Client: The target is Tax1-binding protein 3.

Target sequence: MASYTPGESFSTVVECIEVRKLRQGDNLILGFSIGGGIDQDPGQNPYSMDKSDKGVYVTKVALGGPADLAGLKIGDKIMQVNGWDMTMVTHDQARKKLTKKNEEAVRLLVTRKSLQNVVHHAQLC

Starting binder: SSEAEVRAFFRRNAERFMEELRAGKPGPKFYMLTTKGEIKIDASNGFKSAEEAFEFLMKKLRQ

In silico complex, binder last:
């Protein structure tokens, strides 16, 4: 019996993820870390298929922390933070947009590569 | 969030960091954004145990 498996493909999935920061005194903790930014070497991003992608991406998600519970994943590319663009910012600018003292939460628009069956489509939140 | 929640969070992550370090993963790091700045540990810190890493993290957070 000849058989074949339908081809698997990746699609870019867009997720809207709200991370409610964990408070310790007057310090707010996000529970993840980032790499990238327009001033960084894009070749250092192990999660990007495009080696020239200077975007901001998630490098670690602290186990059981706010980002983990919200569903953020290592390798997610951060496109927006509370509506602010993250695609053309330096690393420091990205960090500052995430760590504003008066924001108890950040609403992240991220893109993620997902293995999908042929007929599915990316969804937006 | 309670202090117990924060301590459990940092302990769990100190343990994960040490597990990665002992497993020989390239460039293990724990790097976390806070509103007061970045908290970071890596192999250069020379921690011998998760307890050492945890105490370091809690000390940095309290400052």
């Amino acid at each position: 019996m000849a058989s074949y498996t339908p081809g698997e493909s990746f699609s870019t999935v867009v997720e809207c993820i709200e991370v409610r920061k964990l408070r310790q005194g007057d310090n707010l903790i996000l529970g993840f870390s980032i790499g990238g930014g327009i001033d960084q070497d894009p070749g250092q991003n192990p999660y990007s298929m495009d080696k020239s992608d200077k975007g901001v991406y998630v490098t670690k998600v602290a186990l059981g922390g706010p980002a983990d519970l919200a569903g953020l994943k290592i390798g997610d590319k951060i496109m927006q933070v509370n509506g602010w663009d993250m695609t053309m910012v330096t690393h420091d600018q990205a960090r500052k947009k995430l760590t504003k003292k008066n924001e108890e939460a950040v609403r992240l628009l991220v893109t993620r590569k997902s293995l999908q069956n042929v007929v599915h489509h990316a969804q937006l939140c | 969030s309670s202090e117990a929640e924060v301590r459990a969070f940092f302990r769990r992550n100190a343990e994960r960091f040490m597990e990665e370090l002992r497993a020989g993963k390239p460039g293990p790091k724990f790097y976390m954004l806070t509103t007061k700045g970045e908290i970071k540990i890596d192999a250069s810190n020379g921690f011998k145990s998760a307890e050492e890493a945890f105490e370091f993290l809690m000390k940095k957070l309290r400052q």

Consultant: All structures and effects on binding here are computed predictions, with nothing measured.

Client: Is the binder edit R12K likely to hurt the interaction?

Consultant: No, predicted binding stays about the same. In the binder's first helix, Arg12 rests against target Leu63 and hydrogen-bonds to its backbone. Lysine keeps the packing without the bond, which suggests that the bond adds little. The starting design remains the parent, the best design so far and the base for each edit.

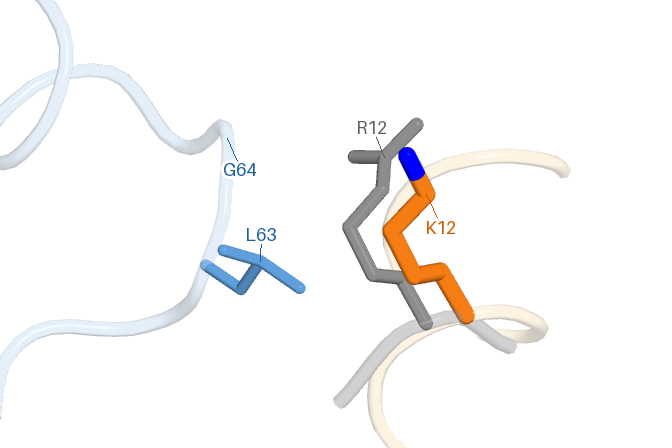
R12K near target Leu63 and Gly64, with the old side chain gray, the new one orange and target residues blue. These views use one predicted model apiece and draw its polar contacts as dashes; some don't hold up in repeat predictions, and the text doesn't count them.

Client: Is the effect of K36Q on affinity positive, negative or null?

Consultant: Null, by prediction, so the parent stays. Binder Lys36 sits in a loop, touching target Asn27 and bonding to it through the backbone. The glutamine variant has no reliable placement, so its contacts can't explain the tie.

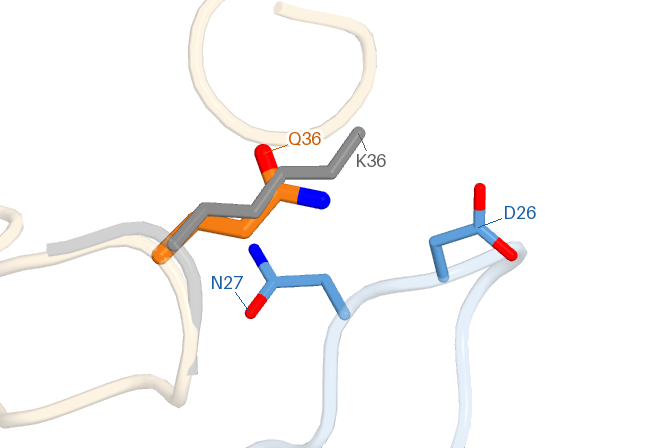
K36Q beside target Asp26 and Asn27.

Client: How would F9E change engagement with the target?

Consultant: It is expected to weaken it and is dropped. Phe9, in the binder's first helix, covers target Leu22, Ile29, Ala62 and Gly65. Where the variant sits is uncertain, but a charged carboxylate probably suits this largely nonpolar patch poorly.

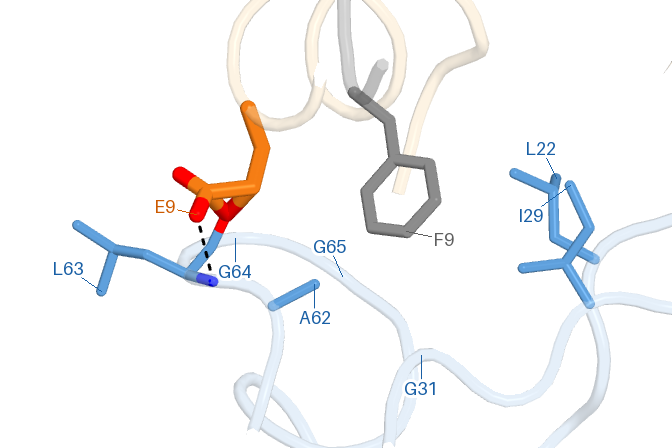
F9E with target Leu22, Ile29, Ala62 and Gly65.

Client: Does M32R show enhanced affinity over the parent?

Consultant: No, predicted affinity falls. Met32, on the binder's first strand, lies against target Ile29 and Gly31. The arginine variant can't be placed with confidence; I infer that burying a long, charged side chain there is costly. Methionine stays.

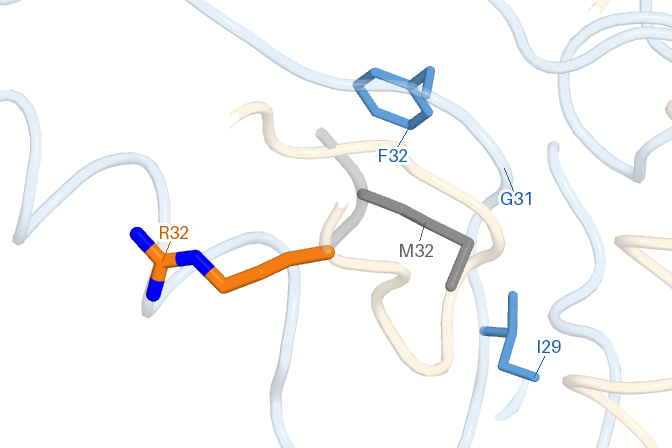
M32R laid onto the parent's pose, with target Ile29, Gly31 and Phe32.

Client: Does L33V favor binding or disfavor it?

Consultant: It disfavors modelled binding and is set aside. Binder Leu33 pairs its backbone with those of target Leu30 and Phe32, while its side chain reaches target Ile34, Arg95 and Leu98. The variant's geometry is unresolved, but valine, though also hydrophobic, may be too short to fill that space.

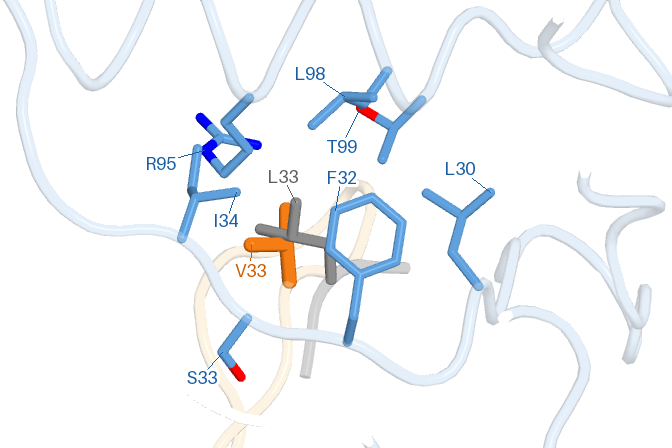
L33V among target Leu30, Phe32, Ile34, Arg95 and Leu98.

Client: Is Y31E likely to hurt the interaction?

Consultant: No, it is predicted to help greatly. Tyr31, on the binder's first strand, touches target Ser33 and makes a backbone hydrogen bond to it. Glutamate keeps both contacts and also reaches target Lys60. The opposite charges plausibly help, although no salt bridge appears. Contacts shift elsewhere too, including a new backbone bond from binder Leu61 to target Asn27. This variant becomes the parent.

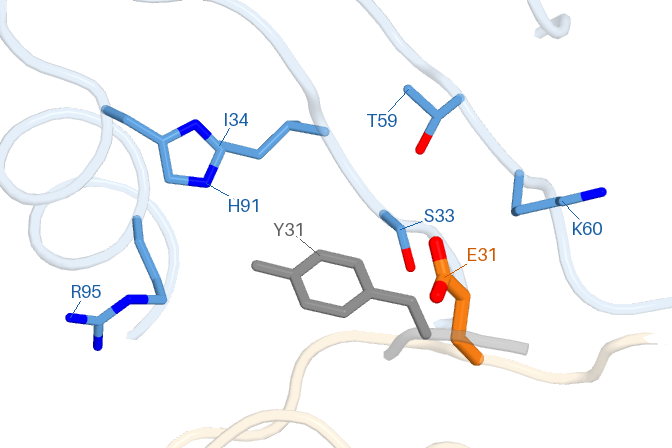
Y31E with target Ser33, Thr59 and Lys60.

Client: Is the effect of F10P positive, negative or null?

Consultant: Negative for computed affinity, so it is not kept. Binder Phe10 leans on target Ile29, whereas proline holds no lasting contact with the target. Proline also lacks the backbone NH that a helix uses, so it may disturb the first helix.

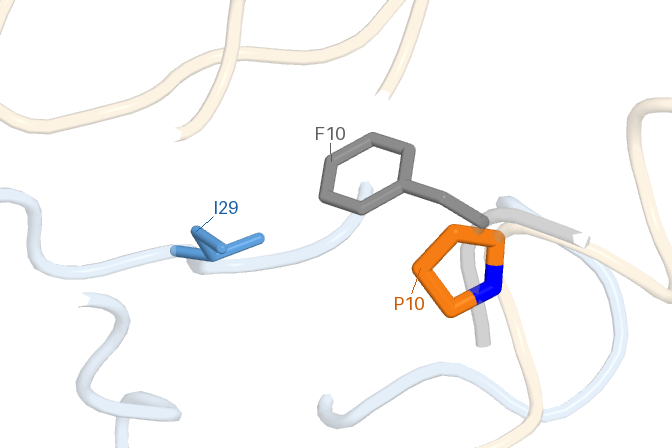
F10P beside target Ile29.

Client: How would L61R change engagement?

Consultant: It sharply weakens predicted engagement, and the parent stands. Leu61, in the binder's second helix, nestles against target Gln24, Asn27 and Ile29. No dependable pose emerges with arginine, whose length and charge may be hard to accommodate there.

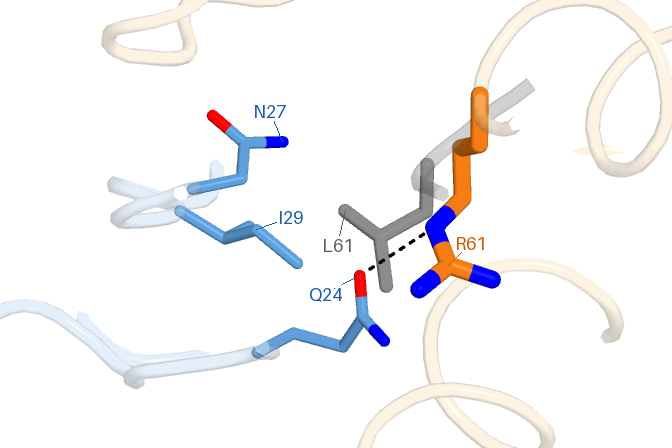
L61R with target Gln24, Asn27 and Ile29.

Client: Does E31D enhance affinity over the parent?

Consultant: No, expected affinity is diminished. Aspartate keeps the backbone bond to target Ser33 and adds a side-chain bond to it, but loses glutamate's packing against target Ser33 and Lys60. The charge is the same, so reach seems to matter. The binder keeps Glu31.

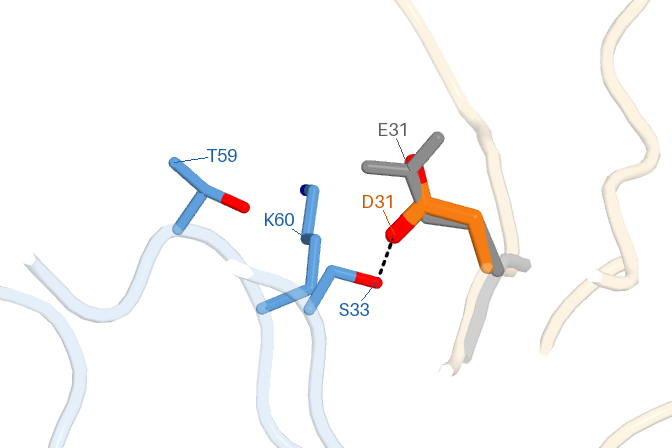
E31D with target Ser33, Thr59 and Lys60.

Client: Does N13Q favor binding or disfavor it?

Consultant: Neither, the prediction suggests. Asn13, in the binder's first helix, touches target Leu63 and hydrogen-bonds to its backbone. Glutamine gives up the packing, but its amide preserves the bond, which may suffice in this parent. Asparagine stays.

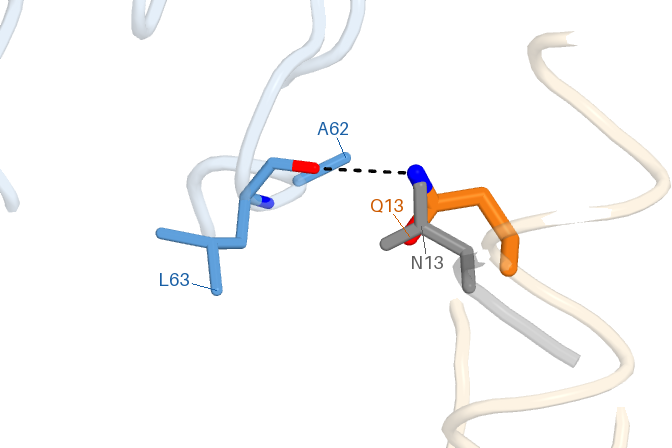
N13Q near target Ala62 and Leu63.

Client: Is N13I likely to hurt the interaction?

Consultant: Yes, the predicted loss is large, and the edit is dropped. The variant's placement is uncertain, but isoleucine's side chain cannot donate a hydrogen bond to the backbone of target Leu63, which is a plausible cause.

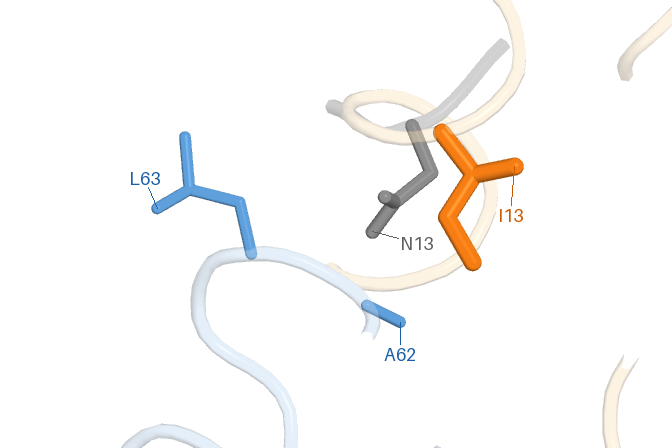
N13I near target Ala62 and Leu63.

Client: Is the effect of K36N positive, negative or null?

Consultant: Positive for predicted affinity. In this parent, binder Lys36 forms a salt bridge with target Asp26. Asparagine trades it for hydrogen bonds to target Asp26 and Lys101, keeping the contacts with target Asn27. Glutamine brings no gain in the starting design, so the shorter amide may fit these loops better, though the backgrounds differ. The parent is now Y31E/K36N.

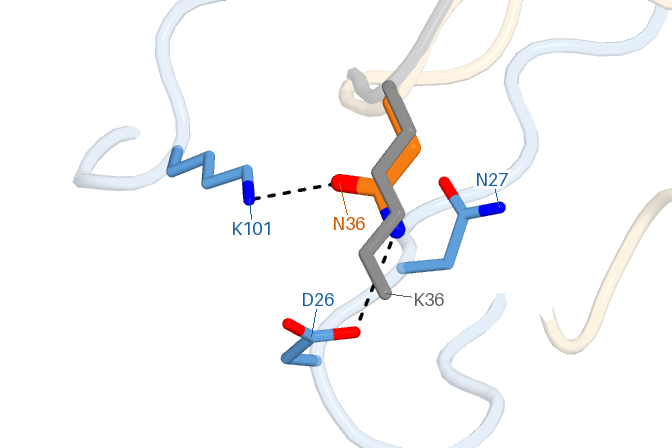
K36N with target Asp26, Asn27 and Lys101.

Client: How would T34Y change engagement?

Consultant: It greatly weakens modelled engagement, so threonine stays. Thr34, on the binder's first strand, hydrogen-bonds to target Asn27. The variant has no trustworthy pose; a bulky ring probably forfeits that bond and crowds the strand.

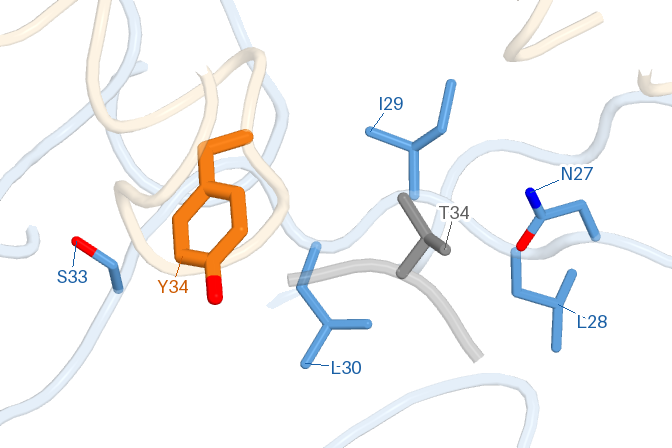
T34Y laid onto the parent's pose, with target Asn27, Leu28, Ile29 and Leu30.

Client: Does E3R show enhanced affinity over the parent?

Consultant: No, computed affinity is comparable, and the parent is unchanged. At this position in the binder's first helix, both glutamate and arginine only graze target Gln24, which may be why reversing the charge matters so little.

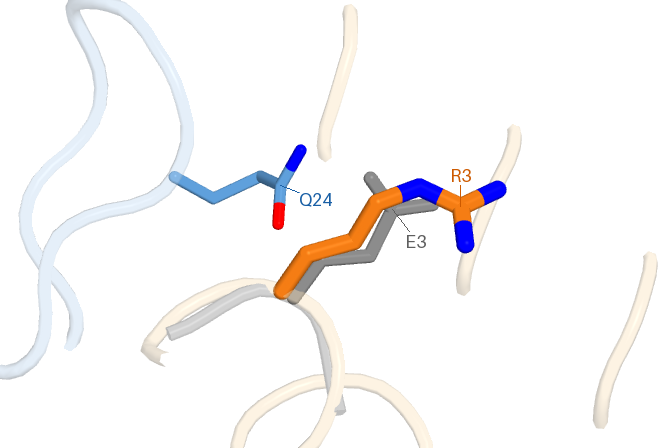
E3R beside target Gln24.

Client: Does T35S favor binding or disfavor it?

Consultant: Neither, as modelled, so threonine stays. Thr35, in the binder's loop, hydrogen-bonds to target Asn27 and the backbone of target Leu28, and sits against target Leu28, Thr99 and Lys101. Serine reproduces all of this, suggesting that the hydroxyl and backbone do the work while the methyl is dispensable.

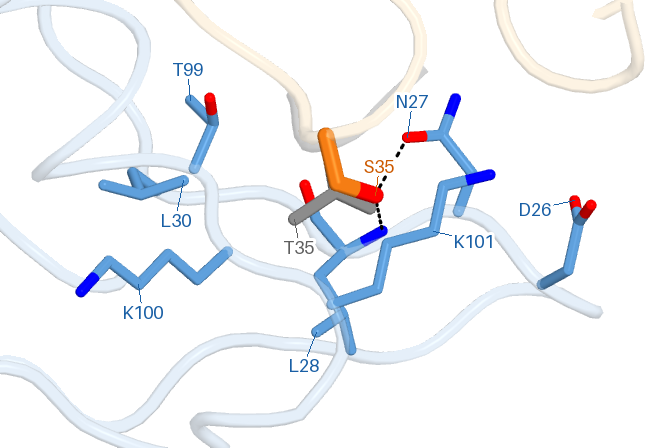
T35S among target Asn27, Leu28, Thr99 and Lys101.

Client: Is E38M likely to hurt the interaction?

Consultant: No, it is expected to stay about the same. Glu38, on the binder's second strand, only brushes target Ser33. Methionine makes fuller contact, but a nonpolar chain against a small polar residue apparently earns little. The edit is not carried forward.

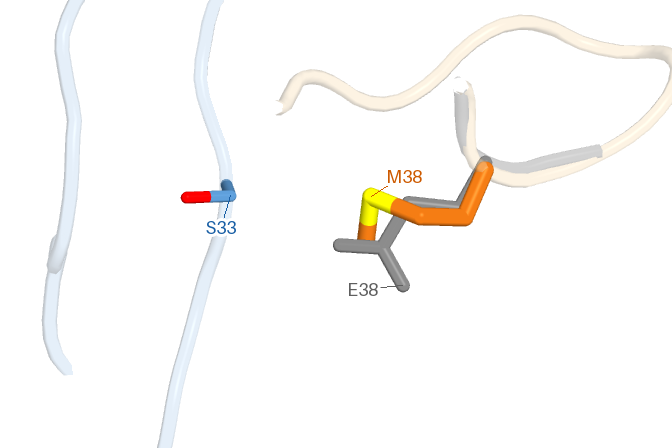
E38M beside target Ser33.

Client: On the Y31E/K36N parent, is N13Q positive, negative or null?

Consultant: Negative for predicted binding, so asparagine stays. Glutamine still bonds to the backbone of target Leu63, while binder Arg12 loses contact with that leucine and binder Phe30 with target Ala62. Those losses also occur in the earlier, neutral step, so they don't explain the difference.

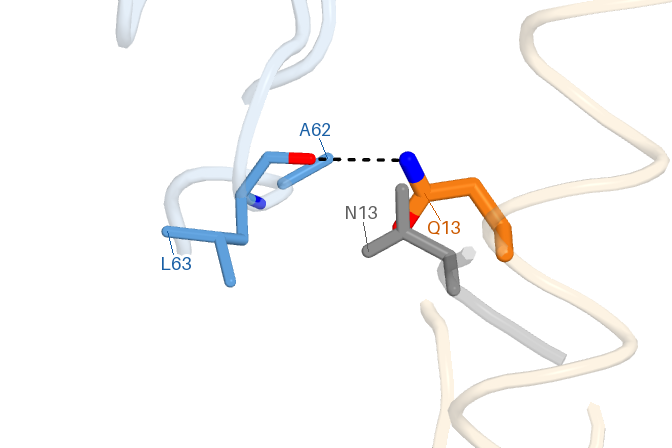
N13Q with target Ala62 and Leu63.

Client: How would N13P change engagement?

Consultant: It is predicted to weaken it severely and is dropped. The variant can't be reliably positioned. Proline has no side-chain amide to offer the backbone of target Leu63, and it may also kink the binder's first helix.

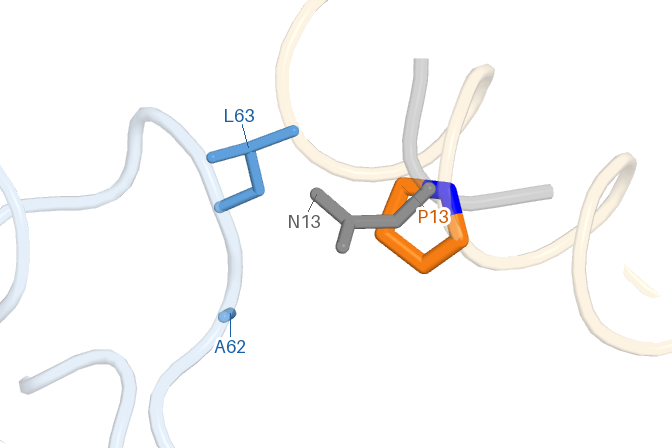
N13P near target Ala62 and Leu63.

Client: Does L61A enhance affinity over the parent?

Consultant: Yes, predicted affinity is enhanced, and the edit is kept. Alanine gives up leucine's packing against target Gln24, Asn27 and Ile29 but retains the backbone bond to Asn27, and binder Arg62 now meets target Gln24. A small side chain may let the helix end settle better, which also fits the poor result for L61R.

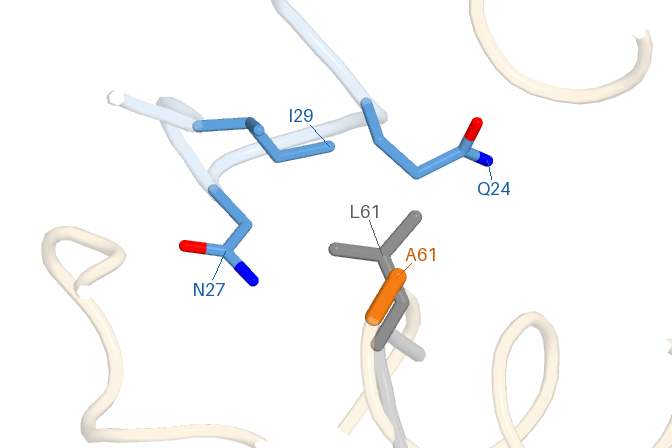
L61A with target Gln24, Asn27 and Ile29.

Client: Which design comes out best overall?

Consultant: Y31E/K36N/L61A, which is predicted to bind far better than the start and has a confidently modelled interface.

Its sequence: SSEAEVRAFFRRNAERFMEELRAGKPGPKFEMLTTNGEIKIDASNGFKSAEEAFEFLMKKARQ

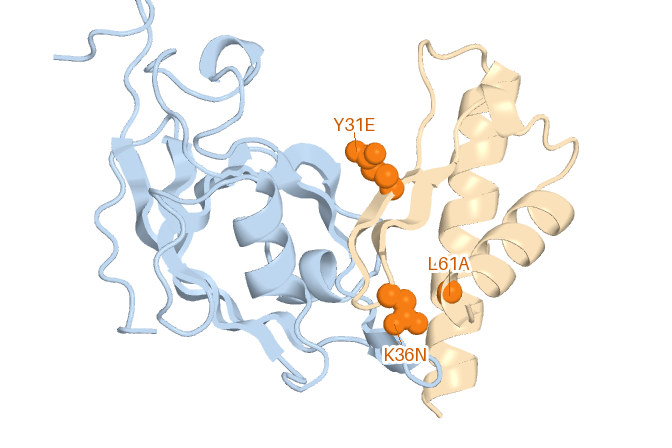
The final complex, with the target pale blue, the binder pale orange and the side chains changed by Y31E/K36N/L61A as orange spheres.

Client: What does this target want from a binder?

Consultant: The predictions favor a binder strand and loop, positions 31 to 36, whose backbone bonds along the target from Asn27 to Ser33. On that strand they favor glutamate at 31, long enough to reach target Lys60, hydrophobic methionine and leucine at 32 and 33, and a compact hydrogen-bonding residue at 34. The loop does well with threonine or serine at 35, and with asparagine at 36 linking target Asp26 and Lys101.

In the binder's helices, they favor phenylalanines at 9 and 10 over the target's nonpolar patch, asparagine at 13 for the backbone of target Leu63, and a small residue at 61. Binder positions 3, 12 and 38 seem tolerant, on the evidence of one edit each.

They argue against glutamate at 9, arginine at 32 or 61, shorter side chains at 31 or 33, a bulky ring at 34, losing the amide at 13, and proline in the first helix.